Tuning a minibinder against a Cutibacterium flavin reductase-like protein

The target was a flavin reductase-like protein from Cutibacterium, used as this sequence: MSHDVRASGGPPVGGELPIDAQPSLGHAQQLKAQLATAFRHHPAGAAIITVNGANGPEGLTASSLISVAVEPAIIVFSAGRTTSTSRQLTRGGRVIVHMLNADAEELANVFACPGADHYAGVRWQMSSEGAPELDVSGPHLHGWVRDVMDAGPSAVWAVQIDRIDLGDRDSDALVYLERRWRHLRR

The starting design was a minibinder of 67 residues: GEKKVIFKVKDRKEFSKFVSEFMEMEEYENLEVNKENYGKTEDGYLLEVSGEEISEEMLKLIEKYKI

This is the structural model for those sequences.
Amino acid sequence: MSHDVRASGGPPVGGELPIDAQPSLGHAQQLKAQLATAFRHHPAGAAIITVNGANGPEGLTASSLISVAVEPAIIVFSAGRTTSTSRQLTRGGRVIVHMLNADAEELANVFACPGADHYAGVRWQMSSEGAPELDVSGPHLHGWVRDVMDAGPSAVWAVQIDRIDLGDRDSDALVYLERRWRHLRR
Amino acid sequence: GEKKVIFKVKDRKEFSKFVSEFMEMEEYENLEVNKENYGKTEDGYLLEVSGEEISEEMLKLIEKYKI
Repeated sequence: MSHDVRASGGPPVGGELPIDAQPSLGHAQQLKAQLATAFRHHPAGAAIITVNGANGPEGLTASSLISVAVEPAIIVFSAGRTTSTSRQLTRGGRVIVHMLNADAEELANVFACPGADHYAGVRWQMSSEGAPELDVSGPHLHGWVRDVMDAGPSAVWAVQIDRIDLGDRDSDALVYLERRWRHLRR
Repeated sequence: GEKKVIFKVKDRKEFSKFVSEFMEMEEYENLEVNKENYGKTEDGYLLEVSGEEISEEMLKLIEKYKI
């Protein structure tokens, strides 16, 4: 429905907004701290995502793994976008998502830090699809990067899964809570 | 500006322990640990911790693990 009271009065776009109507830097700092605090109370699982990079196998640890669809099977995770591993996670590329049990806590810490040579002294093999598969318990979700969504300093990767090795389910779960790894008995 | 501390840690096991303790600190969200340029050496892991401020608590943690 059109307005027949279109006022003469809408001011021109682009007038001088008061500078003090903008959020202060203190508000941004407070929001950052509050968000971090809120998520410390939110328990999360852990996964290592692996990819074969230009200079060898790479990977990262994520605690943001979410199942979003079953058919087709689609999962998502988020991570910072500027690391070497993140740059290798491109549309169409093969990846493996390793859902971690408690016995992989050491590897979760290793893959959580950017840097070379996550794989020294680690048992692994290249999968038939061309992604590095770690010798860790728990489900291994094999797939490919379907899409990448911009999220500011981070990105969100959508991975379509086409093969699953469920693995051993007897180990304790690995949970991240209150900035610590916790072992949750099954 | 930016502050940096460079140190070595004995092996992968000690590195993992360092990371676990670092993750518990409030500085974890504001500091970076980088081993891409420093990685494994013949006698340990060379690490860099960097950020705008490095606290006395962080320096104590580094001292606990450095070799």

The site combined helices and loops. The binder's first helix lay against the target's Glu106, Asn109, Val110 and Cys113 and reached toward Tyr176, Arg180 and Trp181. Its second helix met the target's Arg40, and its second strand touched the target loop around Pro114.

All structures and binding outcomes here were computed, not measured. In each round, a script mutated the best design so far, the incumbent.

Round 1 tried M23L+E29Q, and predicted affinity worsened. The binder's Met23, in the first helix, had rested against the target's Tyr176 and Trp181, while Glu29, in the second, had formed a salt bridge with the target's Arg40. The variant could not be placed reliably. Leucine's shorter, branched shape or glutamine's lack of charge could have been responsible, and neither mutation was kept.

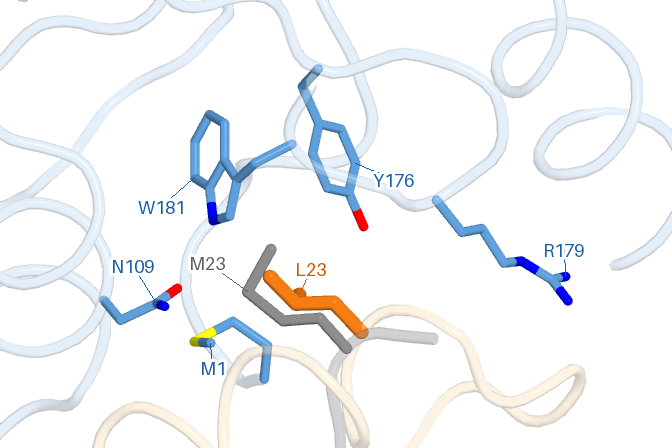
M23L near the target's Tyr176, Arg179 and Trp181, with the old side chain gray, the new one orange and target residues blue. Only one of the repeated predictions is pictured each time, with dashes for its possible hydrogen bonds; a bond that most other predictions lack is treated as absent in the text.

In round 2, the effect of R12G was a reduction in predicted binding. From the binder's first helix, Arg12 had paired with the target's Glu106, leaned on Val110 and hydrogen-bonded to the backbone of Ala120 and Gly121. No dependable pose emerged with glycine, which lacks the side chain for those contacts and tends to destabilize helices. Arg12 stayed.

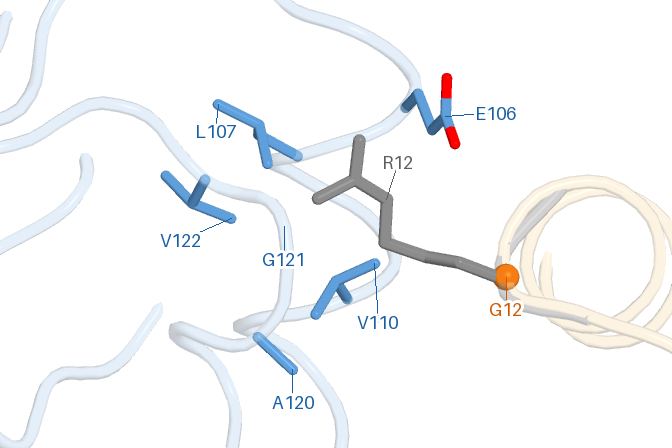
R12G overlaid on the earlier pose, near the target's Glu106, Val110, Ala120 and Gly121.

The sequence containing S20T, in round 3, was predicted to bind more loosely. Ser20, also in the binder's first helix, had hydrogen-bonded to the target's Asn109. Threonine keeps the hydroxyl, but its extra methyl may have crowded the contact or suited the helix less well. The pose was too uncertain to tell, and the starting design remained the incumbent.

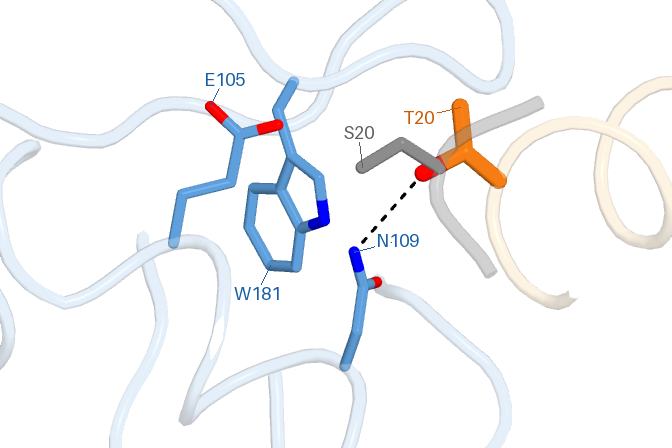
S20T with the target's Glu105, Asn109 and Trp181.

After E36R in round 4, the binder was predicted to bind more tightly. Glu36, on the second strand, had made no lasting contact, and arginine only grazed the target's Cys113, Pro114 and Gly115. The pose shifted, however. The binder's Glu29 gained packing and a salt bridge with the target's Arg179, and its Leu31 met the target's Arg6. Meanwhile, its Val33 left Cys113 and its Lys35 lost a backbone hydrogen bond to Pro114. The benefit may have come from this resettling more than from the arginine's own contacts. E36R was carried forward.

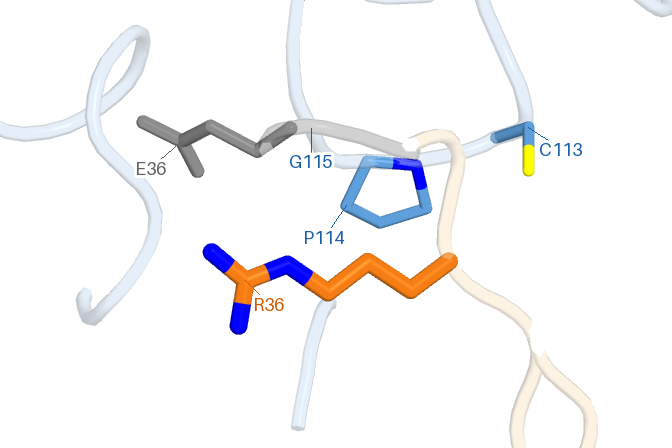
E36R beside the target's Cys113, Pro114 and Gly115, with the old binder overlaid on the new pose.

With K35R in round 5, predicted binding went down. In the incumbent's second strand, Lys35 had hydrogen-bonded to the backbone of the target's Ala112 and lain against Cys113. Arginine bonded to the backbone of the target's Asp117 instead. The binder's Asn37 also lost touch with Cys113, although its Glu26 gained a salt bridge to Arg179. Since the charge was unchanged, side-chain shape probably mattered, and lysine was retained.

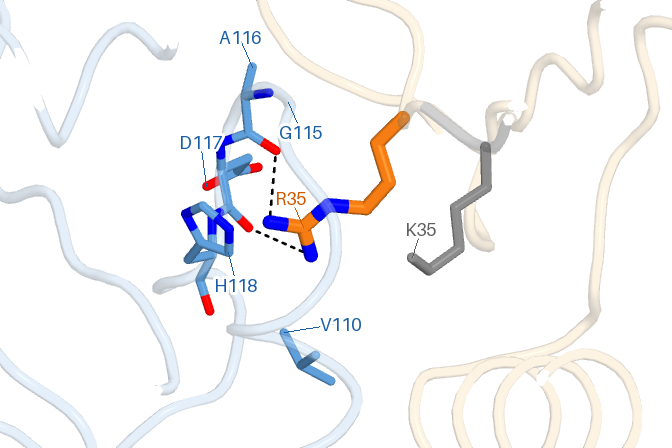
K35R near the target's Gly115, Ala116, Asp117 and His118, with the old binder overlaid on the new pose.

Against the incumbent, F15L+Y38L won on predicted binding in round 6. In the binder's first helix, Phe15 had contacted the target's Val110 and Cys113. Leucine kept only Val110, while the binder's Val19 picked up Cys113. On the second strand, position 38 just brushed the target's Ala116 before and after. The binder's Arg12 and Asn37 lost packing against Glu106 and Cys113, respectively. A smaller residue at 15 may have let the helix sit better, but neither mutation was tested alone. Both were adopted.

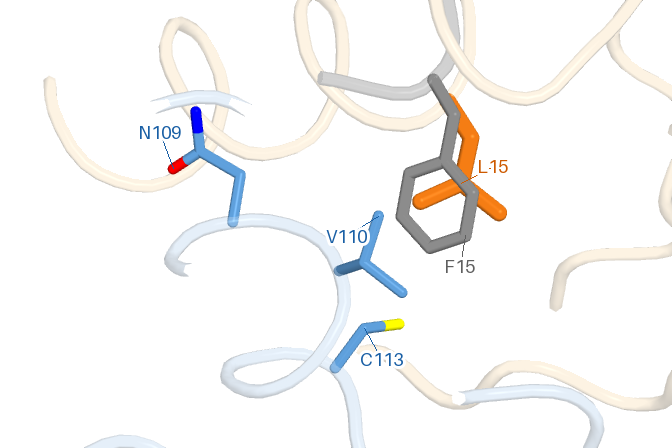
F15L with the target's Asn109, Val110 and Cys113.

Round 7 tried N30K, and predicted affinity was roughly maintained. This second-helix position hydrogen-bonded to the target's Lys32 through its own backbone, which lysine could do just as asparagine had. The incumbent stood.

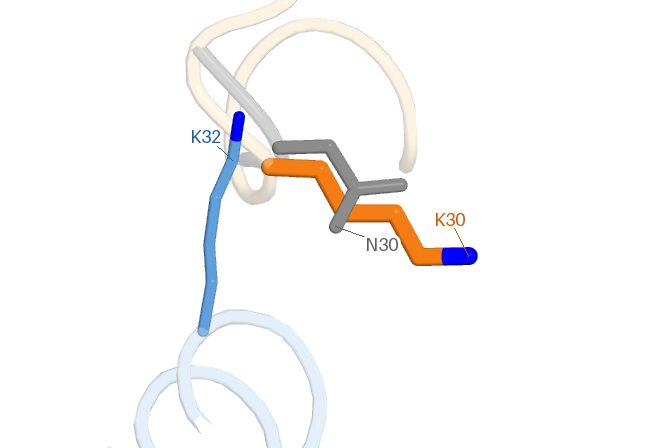
N30K beside the target's Lys32.

In round 8, the effect of E29L+L47F was a large reduction in predicted binding. The binder's Glu29 had formed salt bridges with the target's Arg40 and Arg179 and nestled against Ala36, whereas Leu47, on the third strand, had scarcely reached Cys113. The variant had no trustworthy pose. Removing an acid from between arginines is a plausible cause, though the bulkier phenylalanine could also have disturbed the fold. Both were dropped.

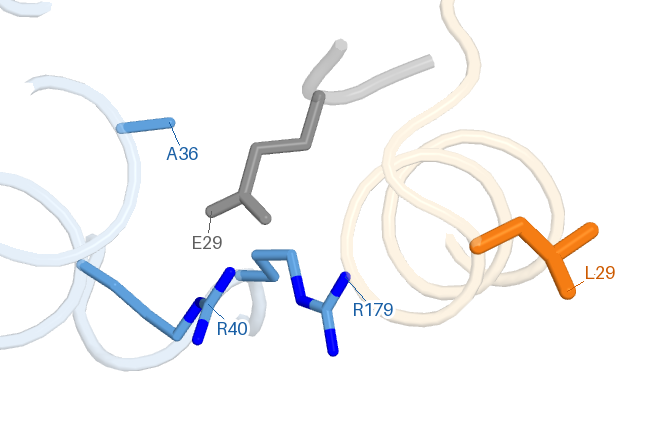
E29L overlaid on the earlier pose, near the target's Ala36, Arg40 and Arg179.

The sequence containing G39Y, in round 9, was predicted to bind far more loosely. Gly39, on the binder's second strand, had lightly touched the target's Ala116 and Asp117. With tyrosine, the binder's placement became uncertain. There may have been no room for a ring, or the strand may have needed glycine's flexibility. Glycine stayed.

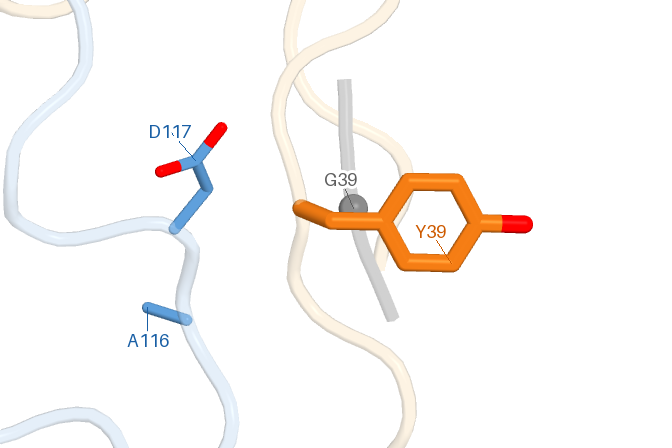
G39Y with the target's Ala116 and Asp117.

After N37D in round 10, the binder was expected to bind more loosely. Asn37, on the second strand, had paired backbone to backbone with the target's Pro114 and Ala116, and its side chain had bonded to the Ala116 backbone. Aspartate, which cannot donate that kind of side-chain hydrogen bond, merely skimmed Ala116. The binder's Met23, Asn30 and Val33 gained contacts, but its Val19 lost Cys113 and its Glu29 lost Arg179. A negative charge may have unsettled the pairing with the loop, and the mutation was discarded.

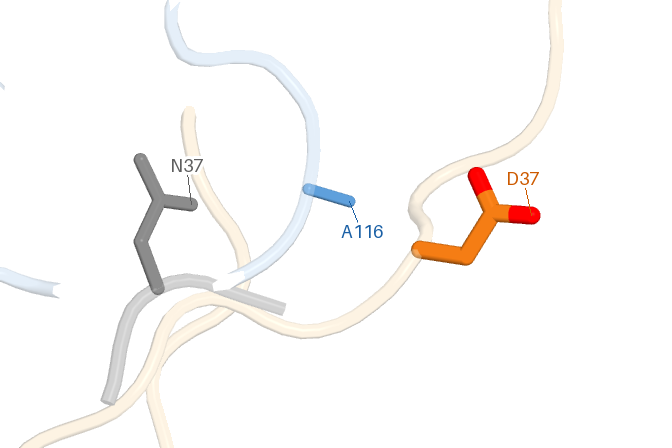
N37D beside the target's Ala116, with the old binder overlaid on the new pose.

With N30L in round 11, predicted binding went up. Leucine preserved the backbone hydrogen bond to the target's Lys32 and added packing against neighboring Ala33. A nonpolar side chain may have suited that small hydrophobic surface better than asparagine or lysine had. This variant became the incumbent.

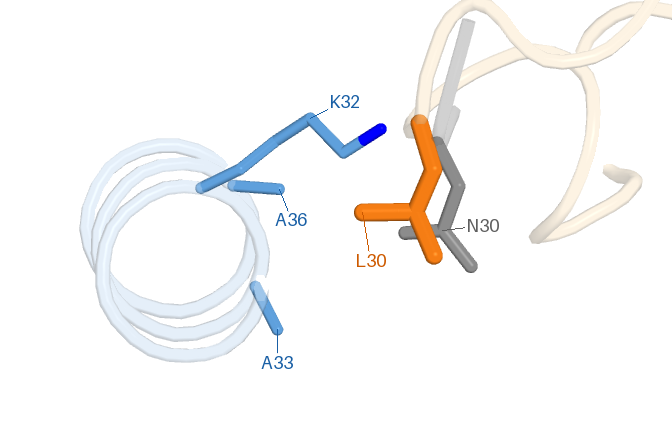
N30L with the target's Lys32, Ala33 and Ala36.

Against the incumbent, L31G+N37S won on predicted binding in round 12. Position 31, in a binder loop, had no persistent target contact either way. Ser37 gave up asparagine's hydrogen bonds to the target's Ala116 but, unlike aspartate, kept the backbone pairing with Pro114, and it tucked against Gly115 and Ala116. The binder's Arg12 traded a hydrogen bond to the Ala120 backbone for bonds to the backbone of Asp117 and His118. Its Ser16 gained one to the Glu106 backbone, and its Lys40 lost one to Asp117. A small, neutral residue may have fitted the target loop well, but the credit could not be divided. Both mutations were kept.

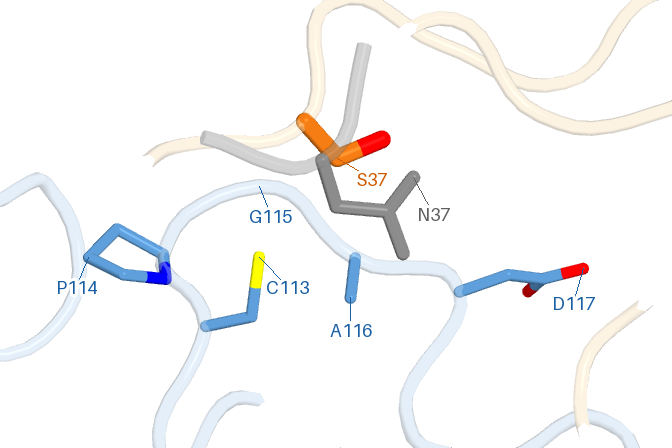
N37S along the target loop from Cys113 to Asp117.

Round 13 tried V33A, and predicted affinity stayed about level. Neither residue at this binder loop position held on to the target. The binder's Leu30 lost its packing against the target's Ala33 without evident cost, so that contact may not fully explain round 11. Valine was retained.

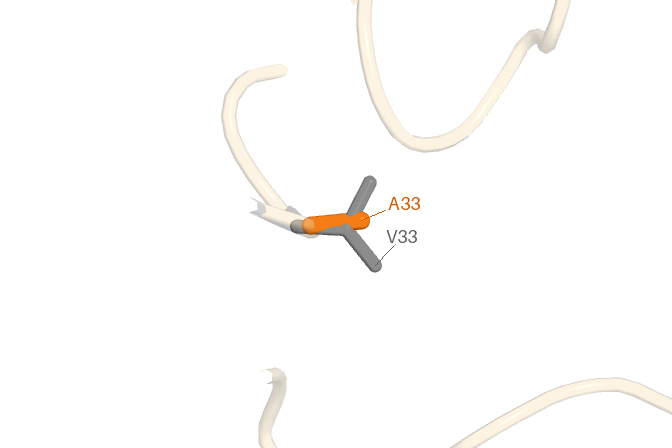
V33A, with no target residue close enough to be drawn.

In round 14, the effect of G31E on predicted binding was about neutral. Like glycine, glutamate in this loop made no regular contact with the target, which probably explains the tolerance. The incumbent was unchanged.

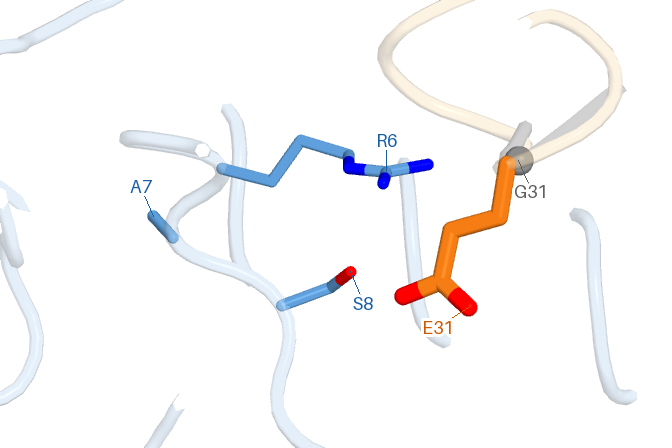
G31E with the target's Arg6, Ala7 and Ser8.

The sequence containing S16G+V19Q, in round 15, was predicted to bind far more loosely. In the binder's first helix, Ser16 had hydrogen-bonded to the target's Glu106 and Asn109, and Val19 had sat against Asn109 and Cys113. No convincing pose was found. Losing the hydroxyl, loosening the helix or putting a polar group at a packing site could each have contributed. Neither mutation was kept.

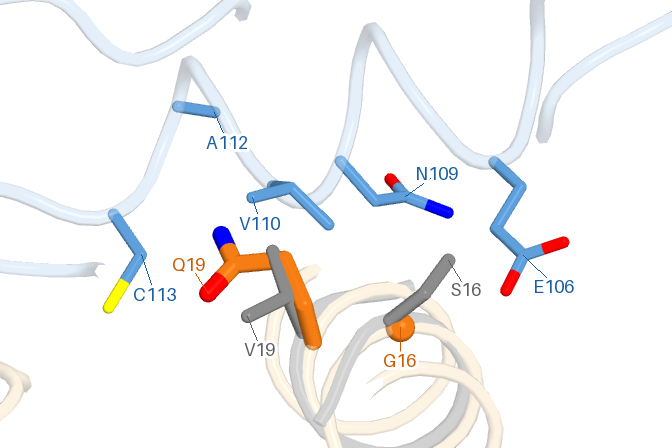
S16G+V19Q near the target's Glu106, Asn109, Val110 and Cys113.

The best design came from round 12, carried F15L+N30L+L31G+E36R+N37S+Y38L, and had a confidently modelled interface. It was predicted to bind far better than the start, and its sequence was: GEKKVIFKVKDRKELSKFVSEFMEMEEYELGEVNKRSLGKTEDGYLLEVSGEEISEEMLKLIEKYKI

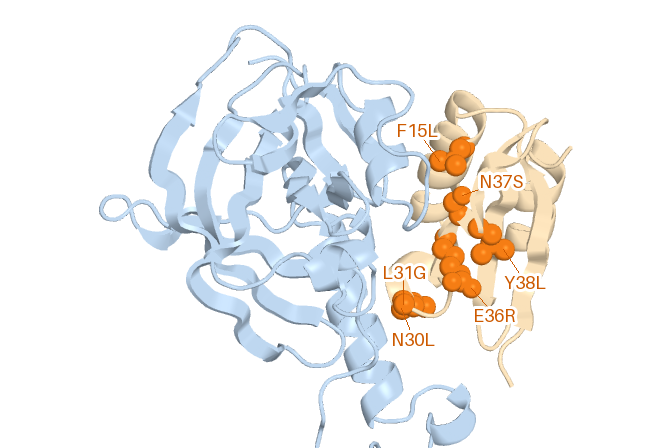
The whole final complex, with the target pale blue, the binder pale orange and side chains that differ from the start shown as orange spheres.

For this target, the predictions favored a first helix mixing polar anchors with modest hydrophobic side chains. The binder's Arg12 reached the target's loop backbone, Ser16 bonded to Glu106 and Asn109, and Leu15, Val19 and Met23 covered Val110, Cys113 and Trp181, respectively. Binder acids matched the target's basic residues, with Glu29 between Arg40 and Arg179, Glu24 at Arg180 and Glu32 at Lys32. Leucine was the preferred residue at binder position 30. Along the target's Pro114 loop, the favored strand carried Lys35, Arg36, a neutral residue at 37 that preserved backbone pairing, and Gly39.

Binder loop positions 31 and 33 tolerated the changes tried. The predictions argued against glycine at 12, threonine at 20, arginine at 35, an acid at 37 and especially a bulky ring at 39. On the less direct evidence of paired mutations, they also favored leaving Ser16, Val19, Met23, Leu47 and the charge of Glu29 in place.